# A minibinder against a thiamine phosphate synthase/TenI domain

A tryptophan at the edge of a hydrophobic groove is the landmark of this site, on a thiamine phosphate synthase/TenI domain-containing protein from Alphaproteobacteria. None of these binders was made or assayed; structures and binding effects alike are computed.

Target: MKDLTLGVTCHGSRHLAMQAGEDGADYVAFGAFYPTTTKVPPEMADIETLRWWAQVMEVPCVAIGGITAENCTPLVQAGADFLAVVGAVWNHPGGPAAGVRAMIKAMETA

Starting binder: RFDDAIAFHRPRPRSPRARRLFRRLEAAFEAALRDPEISARFGPVRRAARERGHGIALEPYDPDDPALSPREALRRVDPDDPFSVVVARAPR

A model of the two together, with the target as the first chain:
């Protein structure tokens, strides 16, 4: 039987993220950090919540919501282990491959 | 209809735990690419990342079924949730 990985979407909630970690989540996800037309969560995530989590918790964190090559630097610097991206890749004017290249370049220079 | 989220890891993992998680997620994504429908959709973006020396992964989400395989999890995408496909809790 394959090992399974559990991720929990915590939106902007420090409390829910703590509960997920106590329940054994392999990662937590915070978002949305930036405006997006795809989905609007009940509340926006604060970069300071991401920074706090990354400084005090060993459970890896994912940032999602409105992230592009042009706005990702503060999230990487705050300590996000992963960035989850939809529109910046799939709707990139140069096509999805160009979107991937742009994101990688932005993260390398963050 | 919405596209699935692509996960990009930071260039240098912050911890051994983050590095291990990325390897697990990438392995699941590689297994999922054996499915022709997934390969047709995600192969080009994976190739683009590999050409620059980087890996990517998918972020599957399913809070209700901890037994899903990565392939099955990818098929249950919720377009209104950025993490609509999530792999369930991994036993140790």
């Amino acid at each position: 039987m394959k090992d399974l990985t559990l991720g929990v979407t915590c939106h902007g909630s420090r409390h829910l993220a703590m509960q997920a970690g106590e329940d054994g989540a392999d990662y937590v996800a915070f978002g949305a950090f930036y405006p997006t037309t795809t989905k609007v969560p009940p509340e926006m995530a604060d970069i300071e919540t991401l920074r706090w989590w990354a400084q005090v918790m060993e459970v890896p964190c994912v940032a999602i919501g409105g992230i592009t090559a042009e706005n990702c630097t503060p999230l990487v610097q705050a300590g996000a282990d992963f960035l989850a991206v939809v529109g910046a890749v799939w709707n990139h004017p140069g096509g999805p491959a160009a979107g991937v290249r742009a994101m990688i370049k932005a993260m390398e220079t963050a | 209809r919405f596209d699935d989220a692509i996960a990009f890891h930071r260039p240098r993992p912050r911890s051994p735990r983050a590095r291990r998680l990325f390897r697990r997620l990438e392995a699941a994504f590689e297994a999922a690419l054996r499915d022709p429908e997934i390969s047709a959709r995600f192969g080009p973006v994976r190739r683009a990342a590999r050409e620059r020396g980087h890996g990517i992964a998918l972020e599957p989400y399913d809070p209700d079924d901890p037994a899903l395989s990565p392939r099955e999890a990818l098929r249950r995408v919720d377009p209104d949730d950025p993490f609509s496909v999530v792999v369930a809790r991994a036993p140790r």

The binder's first strand pairs with target Leu83 and Val85. Its second helix covers that tryptophan, target Trp90, while its first lies across target Tyr27, Pro60 and Phe82. Mutated residues are always the binder's, and their contacts the target's. Each variant is built on the reference, the best design so far.

## The first helix

A18L+A90E changes Ala18, which rests against Pro60 and Asp81, and Ala90, a loop residue with no lasting contact. Predicted binding is much weaker, and the binder cannot be placed reliably. Leucine may crowd a snug site, though the glutamate could also be responsible.

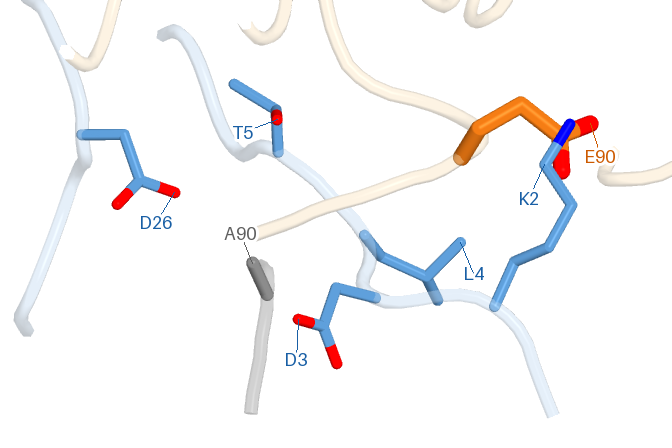
A90E overlaid on the reference pose near target Asp3, Leu4 and Asp26, with the old side chain gray, the new one orange and target residues blue. In every panel, a dashed line is a polar contact in that particular model; the text follows the consensus of the predictions, so the two can differ.

L21F+A90H alters the same loop position along with Leu21, which touches Tyr27, Pro60 and Phe82. The pair is predicted to impair binding severely. Phe21 keeps those partners and adds Thr5, and His90 reaches Leu16, but binder Ala18 leaves Pro60 and binder Arg24 loses its salt bridge to Asp26. Perhaps the ring displaces the helix.

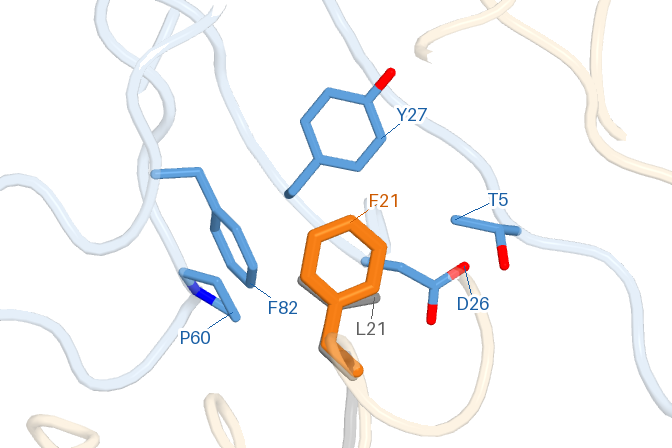
L21F among target Thr5, Tyr27, Pro60 and Phe82.

## The first strand

I6G removes the side chain of Ile6, which leans on Trp90 while its backbone pairs with Val85. This is expected to hurt badly, and no dependable model of the complex emerges. Glycine probably both uncovers the indole and loosens the strand.

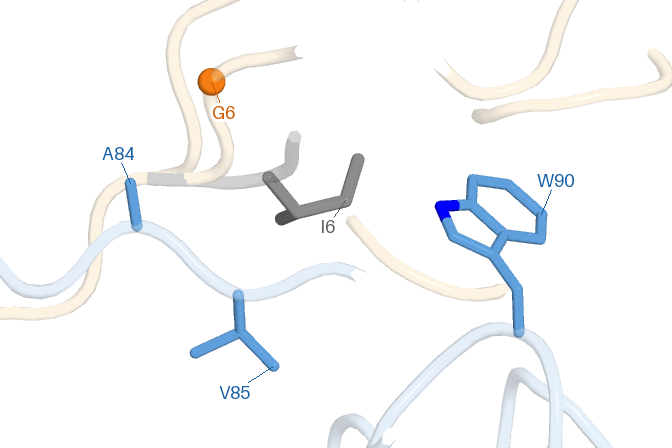
I6G overlaid on the reference pose beside target Ala84, Val85 and Trp90.

H9W enlarges His9, a neighbour of target Phe82. Predicted binding is weaker. The tryptophan finds no additional partner, and binder Ala18 loses touch with Asp81, suggesting that the bulk disturbs nearby packing.

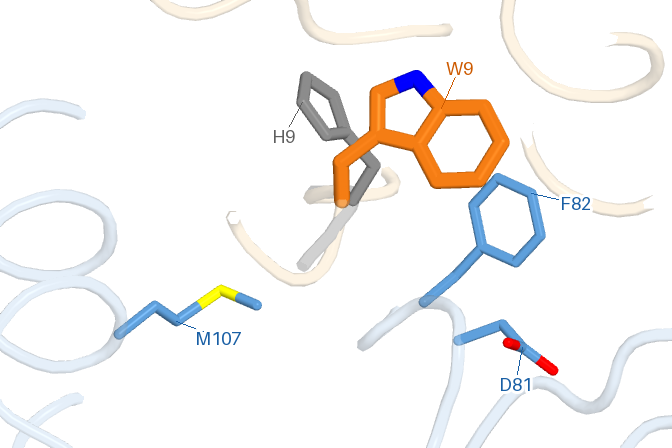
H9W with target Asp81, Phe82 and Met107.

## Around the third strand and second helix

S84P replaces a loop serine that has no consistent partner. It is predicted to improve binding and becomes the reference. Pro84 makes a backbone hydrogen bond with Thr5; binder Arg52 gains a salt bridge to Glu108, while binder Arg24 loses its own to Asp26. Proline plausibly holds the loop in a shape suited to backbone pairing.

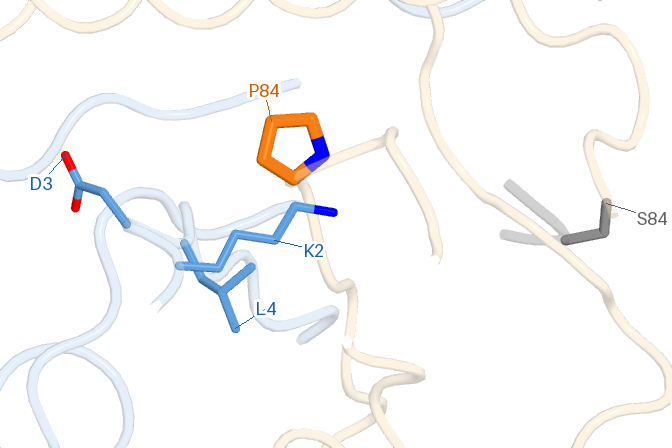
S84P near target Lys2, Asp3 and Leu4, with the old binder overlaid on the new pose.

A49F+V87M enlarges two residues that only graze the target: helical Ala49 at Val100 and Ile104, and strand residue Val87 at Gly7, Thr9 and Tyr27. Together they are predicted to diminish binding. Phe49 now presses on Val100 and Ile104, and Met87 on Gly7 and Tyr27, but binder Arg52 leaves Arg101 and binder Glu59 loses its hydrogen bond to Tyr27. Filling these gaps may push neighbours away.

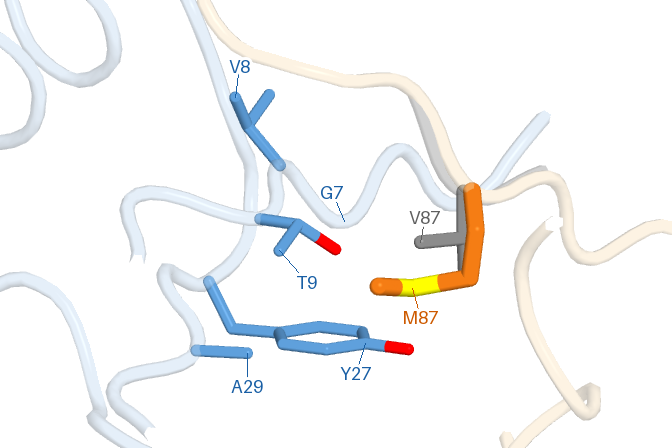
V87M beside target Gly7, Thr9 and Tyr27.

H9P+R52L changes His9, against Phe82, and the second helix's Arg52, which lies on Arg101 and Ile104 and pairs with Glu108. Predicted binding is stronger, and both mutations are kept. Pro9 retains Phe82; Leu52 keeps the packing without the salt bridge, and binder His54 now hydrogen-bonds to Glu108. Removing a positive charge beside target Arg101 may help, as may stiffening the strand's end, but the two effects cannot be separated.

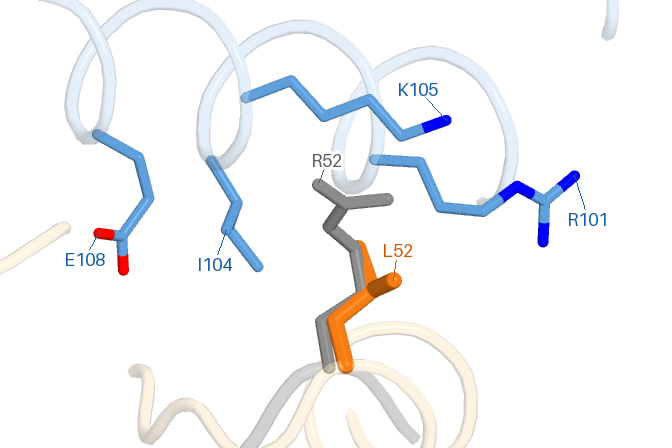
R52L among target Arg101, Ile104, Lys105 and Glu108.

## The hydrophobic groove and neighbouring strands

F8N replaces first-strand Phe8, whose backbone pairs with Leu83 and whose ring sits among Val85, Val89, Val100, Met103, Ile104 and Met107. The mutation is predicted to destabilize the complex greatly, leaving the binder's placement uncertain. An amide probably gives up its water for little return in so greasy a pocket.

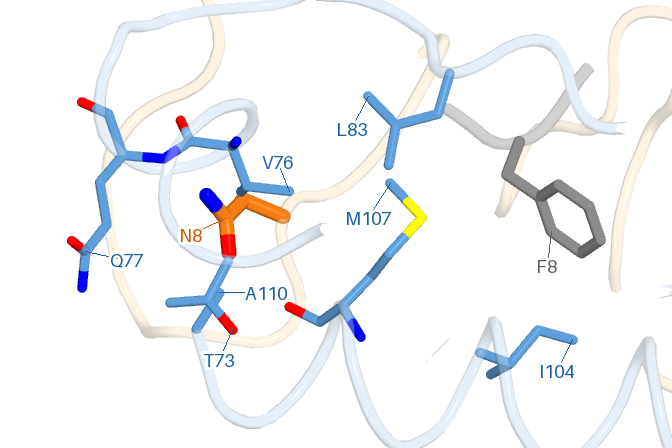
F8N overlaid on the reference pose near target Leu83, Ile104 and Met107.

A7I+R89S changes two strand residues: Ala7, which brushes Leu83 and Ala84, and Arg89, which just reaches Thr9. This combination is predicted to boost binding and is carried forward. Ile7 settles against Phe82 and Ala84, and Ser89 hydrogen-bonds to His11. A branched hydrophobic residue suits a strand beside an aromatic ring, although either mutation could supply the gain.

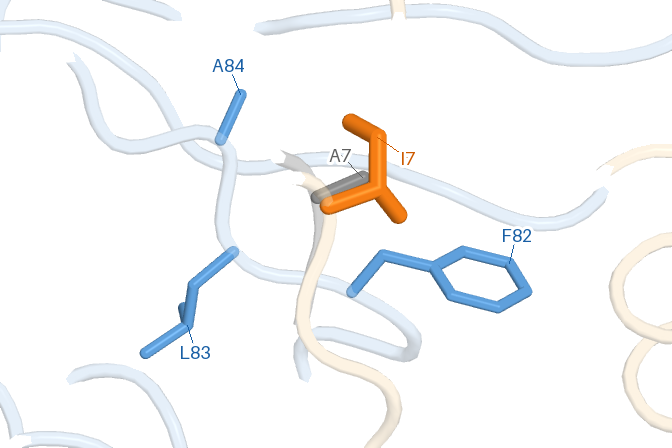
A7I beside target Phe82, Leu83 and Ala84.

F8N+F22M replaces the groove's ring together with first-helix Phe22, which touches Phe82. Predicted binding is far weaker. Met22 keeps its partner, but Asn8 hardly meets the target and no longer pairs with Leu83, which points tentatively to the asparagine.

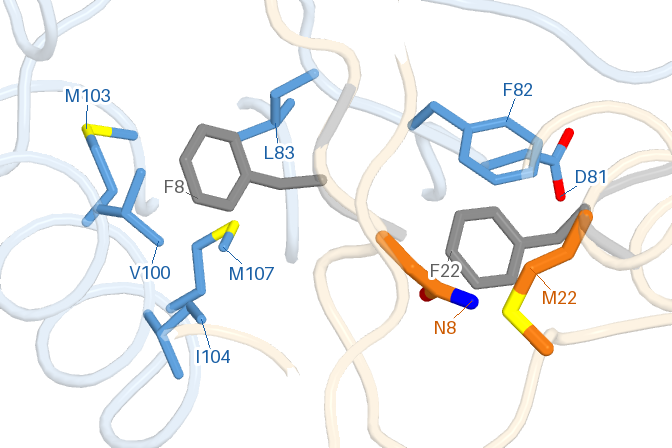
F8N+F22M with target Phe82, Leu83, Ile104 and Met107.

F8N+A90L couples the same groove mutation to a change at Ala90, which in this reference pairs with the Thr9 backbone and touches Cys10 and Leu16. The variant is expected to hurt binding. Asn8 keeps the strand pairing, adds a hydrogen bond to the Leu83 backbone and touches Met107. Leu90 spreads over Val8, Leu16, Gln19 and Ala20 but loses the Thr9 bond. The added packing apparently cannot cover the losses.

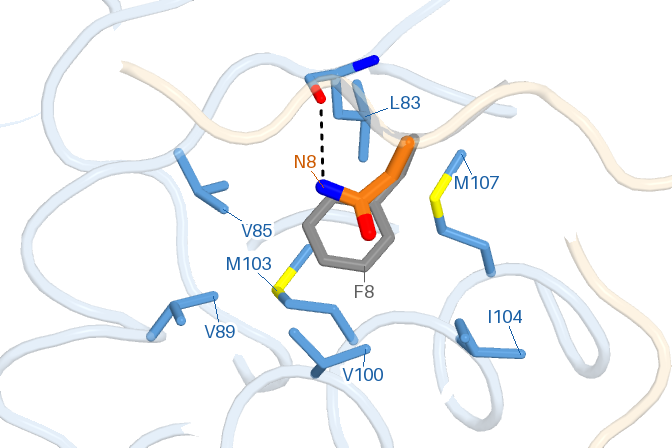
F8N among target Leu83, Val85, Val100 and Met107.

In F8N+E26A, the groove mutation accompanies trimming of Glu26, a first-helix residue without a regular partner. A large drop in binding is predicted. Ala26 stays clear of the target, Asn8 only skims Met107, and binder Ile6 loses its backbone bond to Val85, which binder Ala5 takes over. The strand seems to slip out of register.

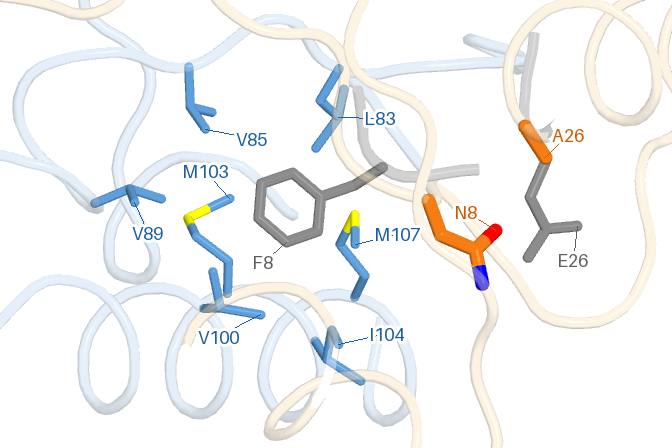
The F8N+E26A variant near target Leu83, Val85, Val89 and Met107.

F8N alone, now on the reference containing Ile7 and Ser89, again takes the ring from its pocket. It is predicted to impair binding. Asn8 keeps the pairing with Leu83 and adds a hydrogen bond to that backbone, but the hydrophobic contacts disappear. The extra bond seems insufficient to offset a polar group here.

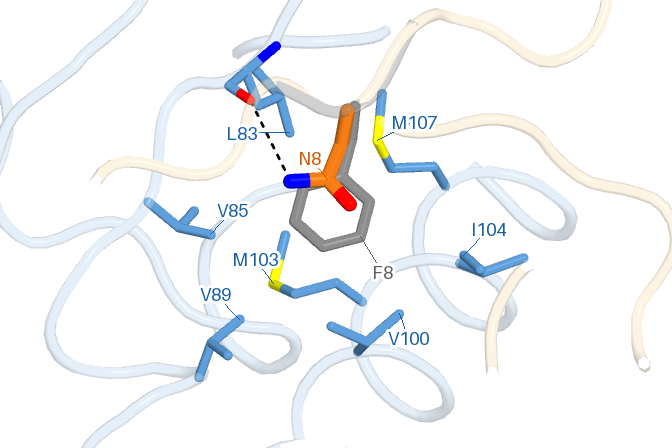
F8N with target Leu83, Val100, Met103 and Ile104.

F8N+H54R adds a change at loop residue His54, which touches Ile104 and hydrogen-bonds to Glu108. Here predicted binding is weaker. Asn8 rests on Phe82 without pairing to Leu83, and Arg54 retains only Ile104, so both sites may contribute.

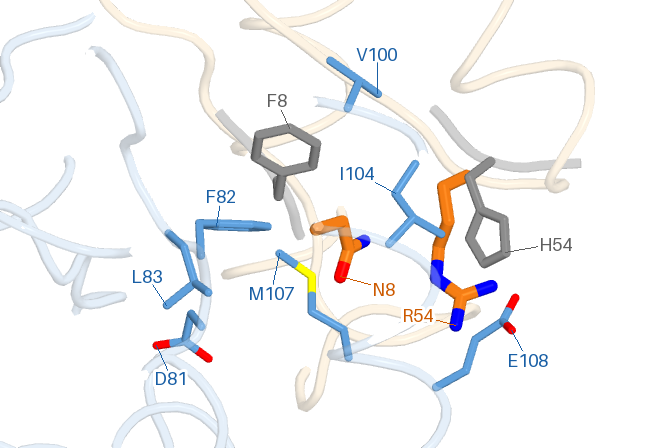
F8N+H54R with target Phe82, Leu83, Ile104 and Glu108.

F8A+H54R replaces those same two residues, this time putting alanine in the groove. Predicted binding is essentially unchanged, and the reference stays. Ala8 pairs with Leu83 and touches Met107, while Arg54 lies on Ile104 and forms a salt bridge with Glu108. Only position 8 differs from the preceding variant, so asparagine's problem is probably its polarity or backbone preference more than its size. The salt bridge may mask some cost of losing the ring.

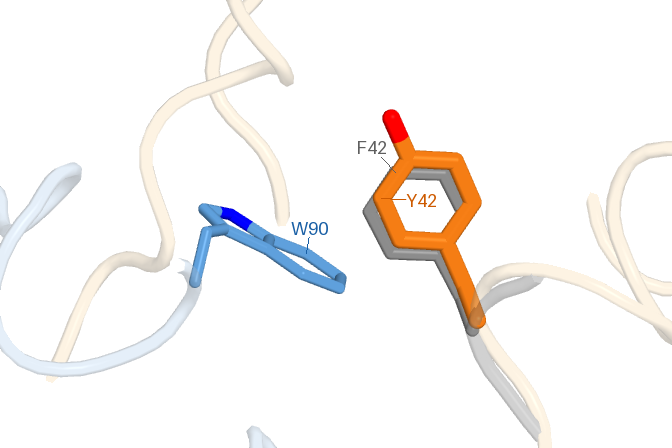
F8A+H54R with target Leu83, Ile104, Met107 and Glu108.

## Around target Trp90

F42Y adds a hydroxyl to Phe42, which meets Trp90 from the second helix. Binding is predicted to stay about level, and the mutation is not kept. Tyr42 makes the same contact, and its hydroxyl apparently finds no partner on the target.

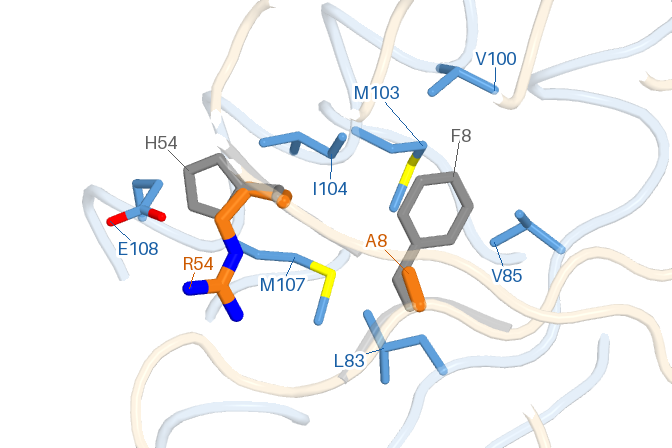
F42Y beside target Trp90.

I6K+R24Q changes Ile6, now against Val89 and Trp90, and first-helix Arg24, again salt-bridged to Asp26. The pair is predicted to destabilize the complex. Lys6 preserves the backbone pairing and both neighbours, but binder Val45 comes off Trp90, and Gln24 merely grazes Thr5. A charge on the hydrophobic patch, the missing salt bridge or both could explain it.

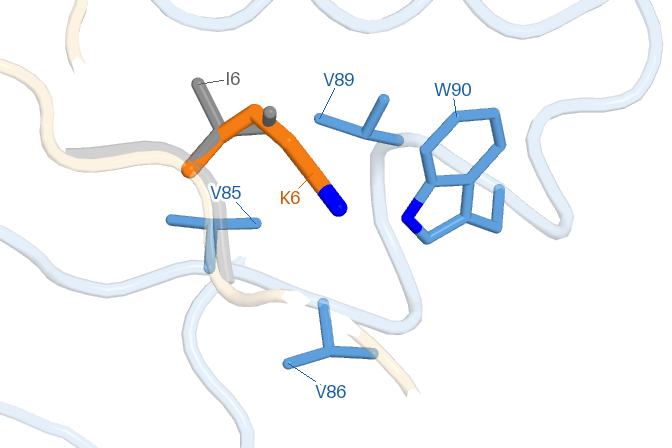
I6K among target Val85, Val86, Val89 and Trp90.

## The whole interface

The best design carries A7I+H9P+R52L+S84P+R89S, and its predicted binding is much stronger than the starting binder's, with a confidently modelled interface.

Final binder: RFDDAIIFPRPRPRSPRARRLFRRLEAAFEAALRDPEISARFGPVRRAARELGHGIALEPYDPDDPALSPREALRRVDPDDPFPVVVASAPR

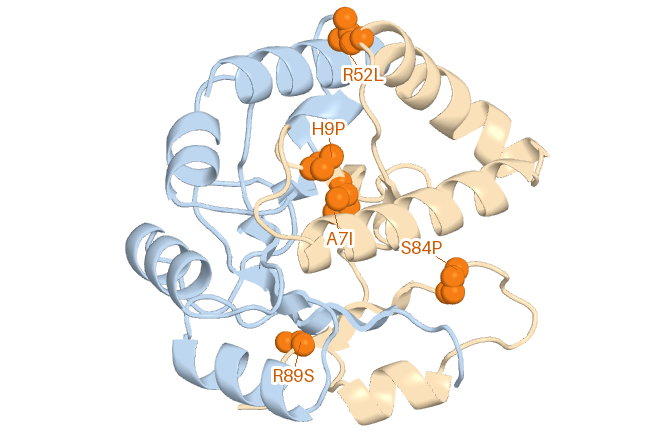
The final complex, with the target pale blue, the binder pale orange and side chains that differ from the start as orange spheres.

The predictions favor backbone pairing along two stretches: binder positions 6 and 8 with target Val85 and Leu83, and binder Pro84, Val86, Ala88 and Ala90 with target Thr5, Gly7 and Thr9. Proline at 84 is the only gain traced to a single mutation.

Around that framework, they favor nonpolar side chains. Binder Ile6, Val45 and an aromatic at 42 cover target Trp90, while binder Ile7, Pro9, Leu21 and Phe22 surround target Phe82. Binder Phe8 fills the groove, though alanine is tolerated alongside Arg54, and binder Leu52 lies against target Ile104. At the margins, binder Arg24, His54 and Ser89 supply polar partners for target Asp26, Glu108 and His11.

The predictions argue against asparagine at binder position 8, glycine at 6 and tryptophan at 9. Lysine at 6, glutamine at 24 and extra bulk at 18, 21, 49, 87 or 90 also look unfavorable, although those mutations appear only in pairs.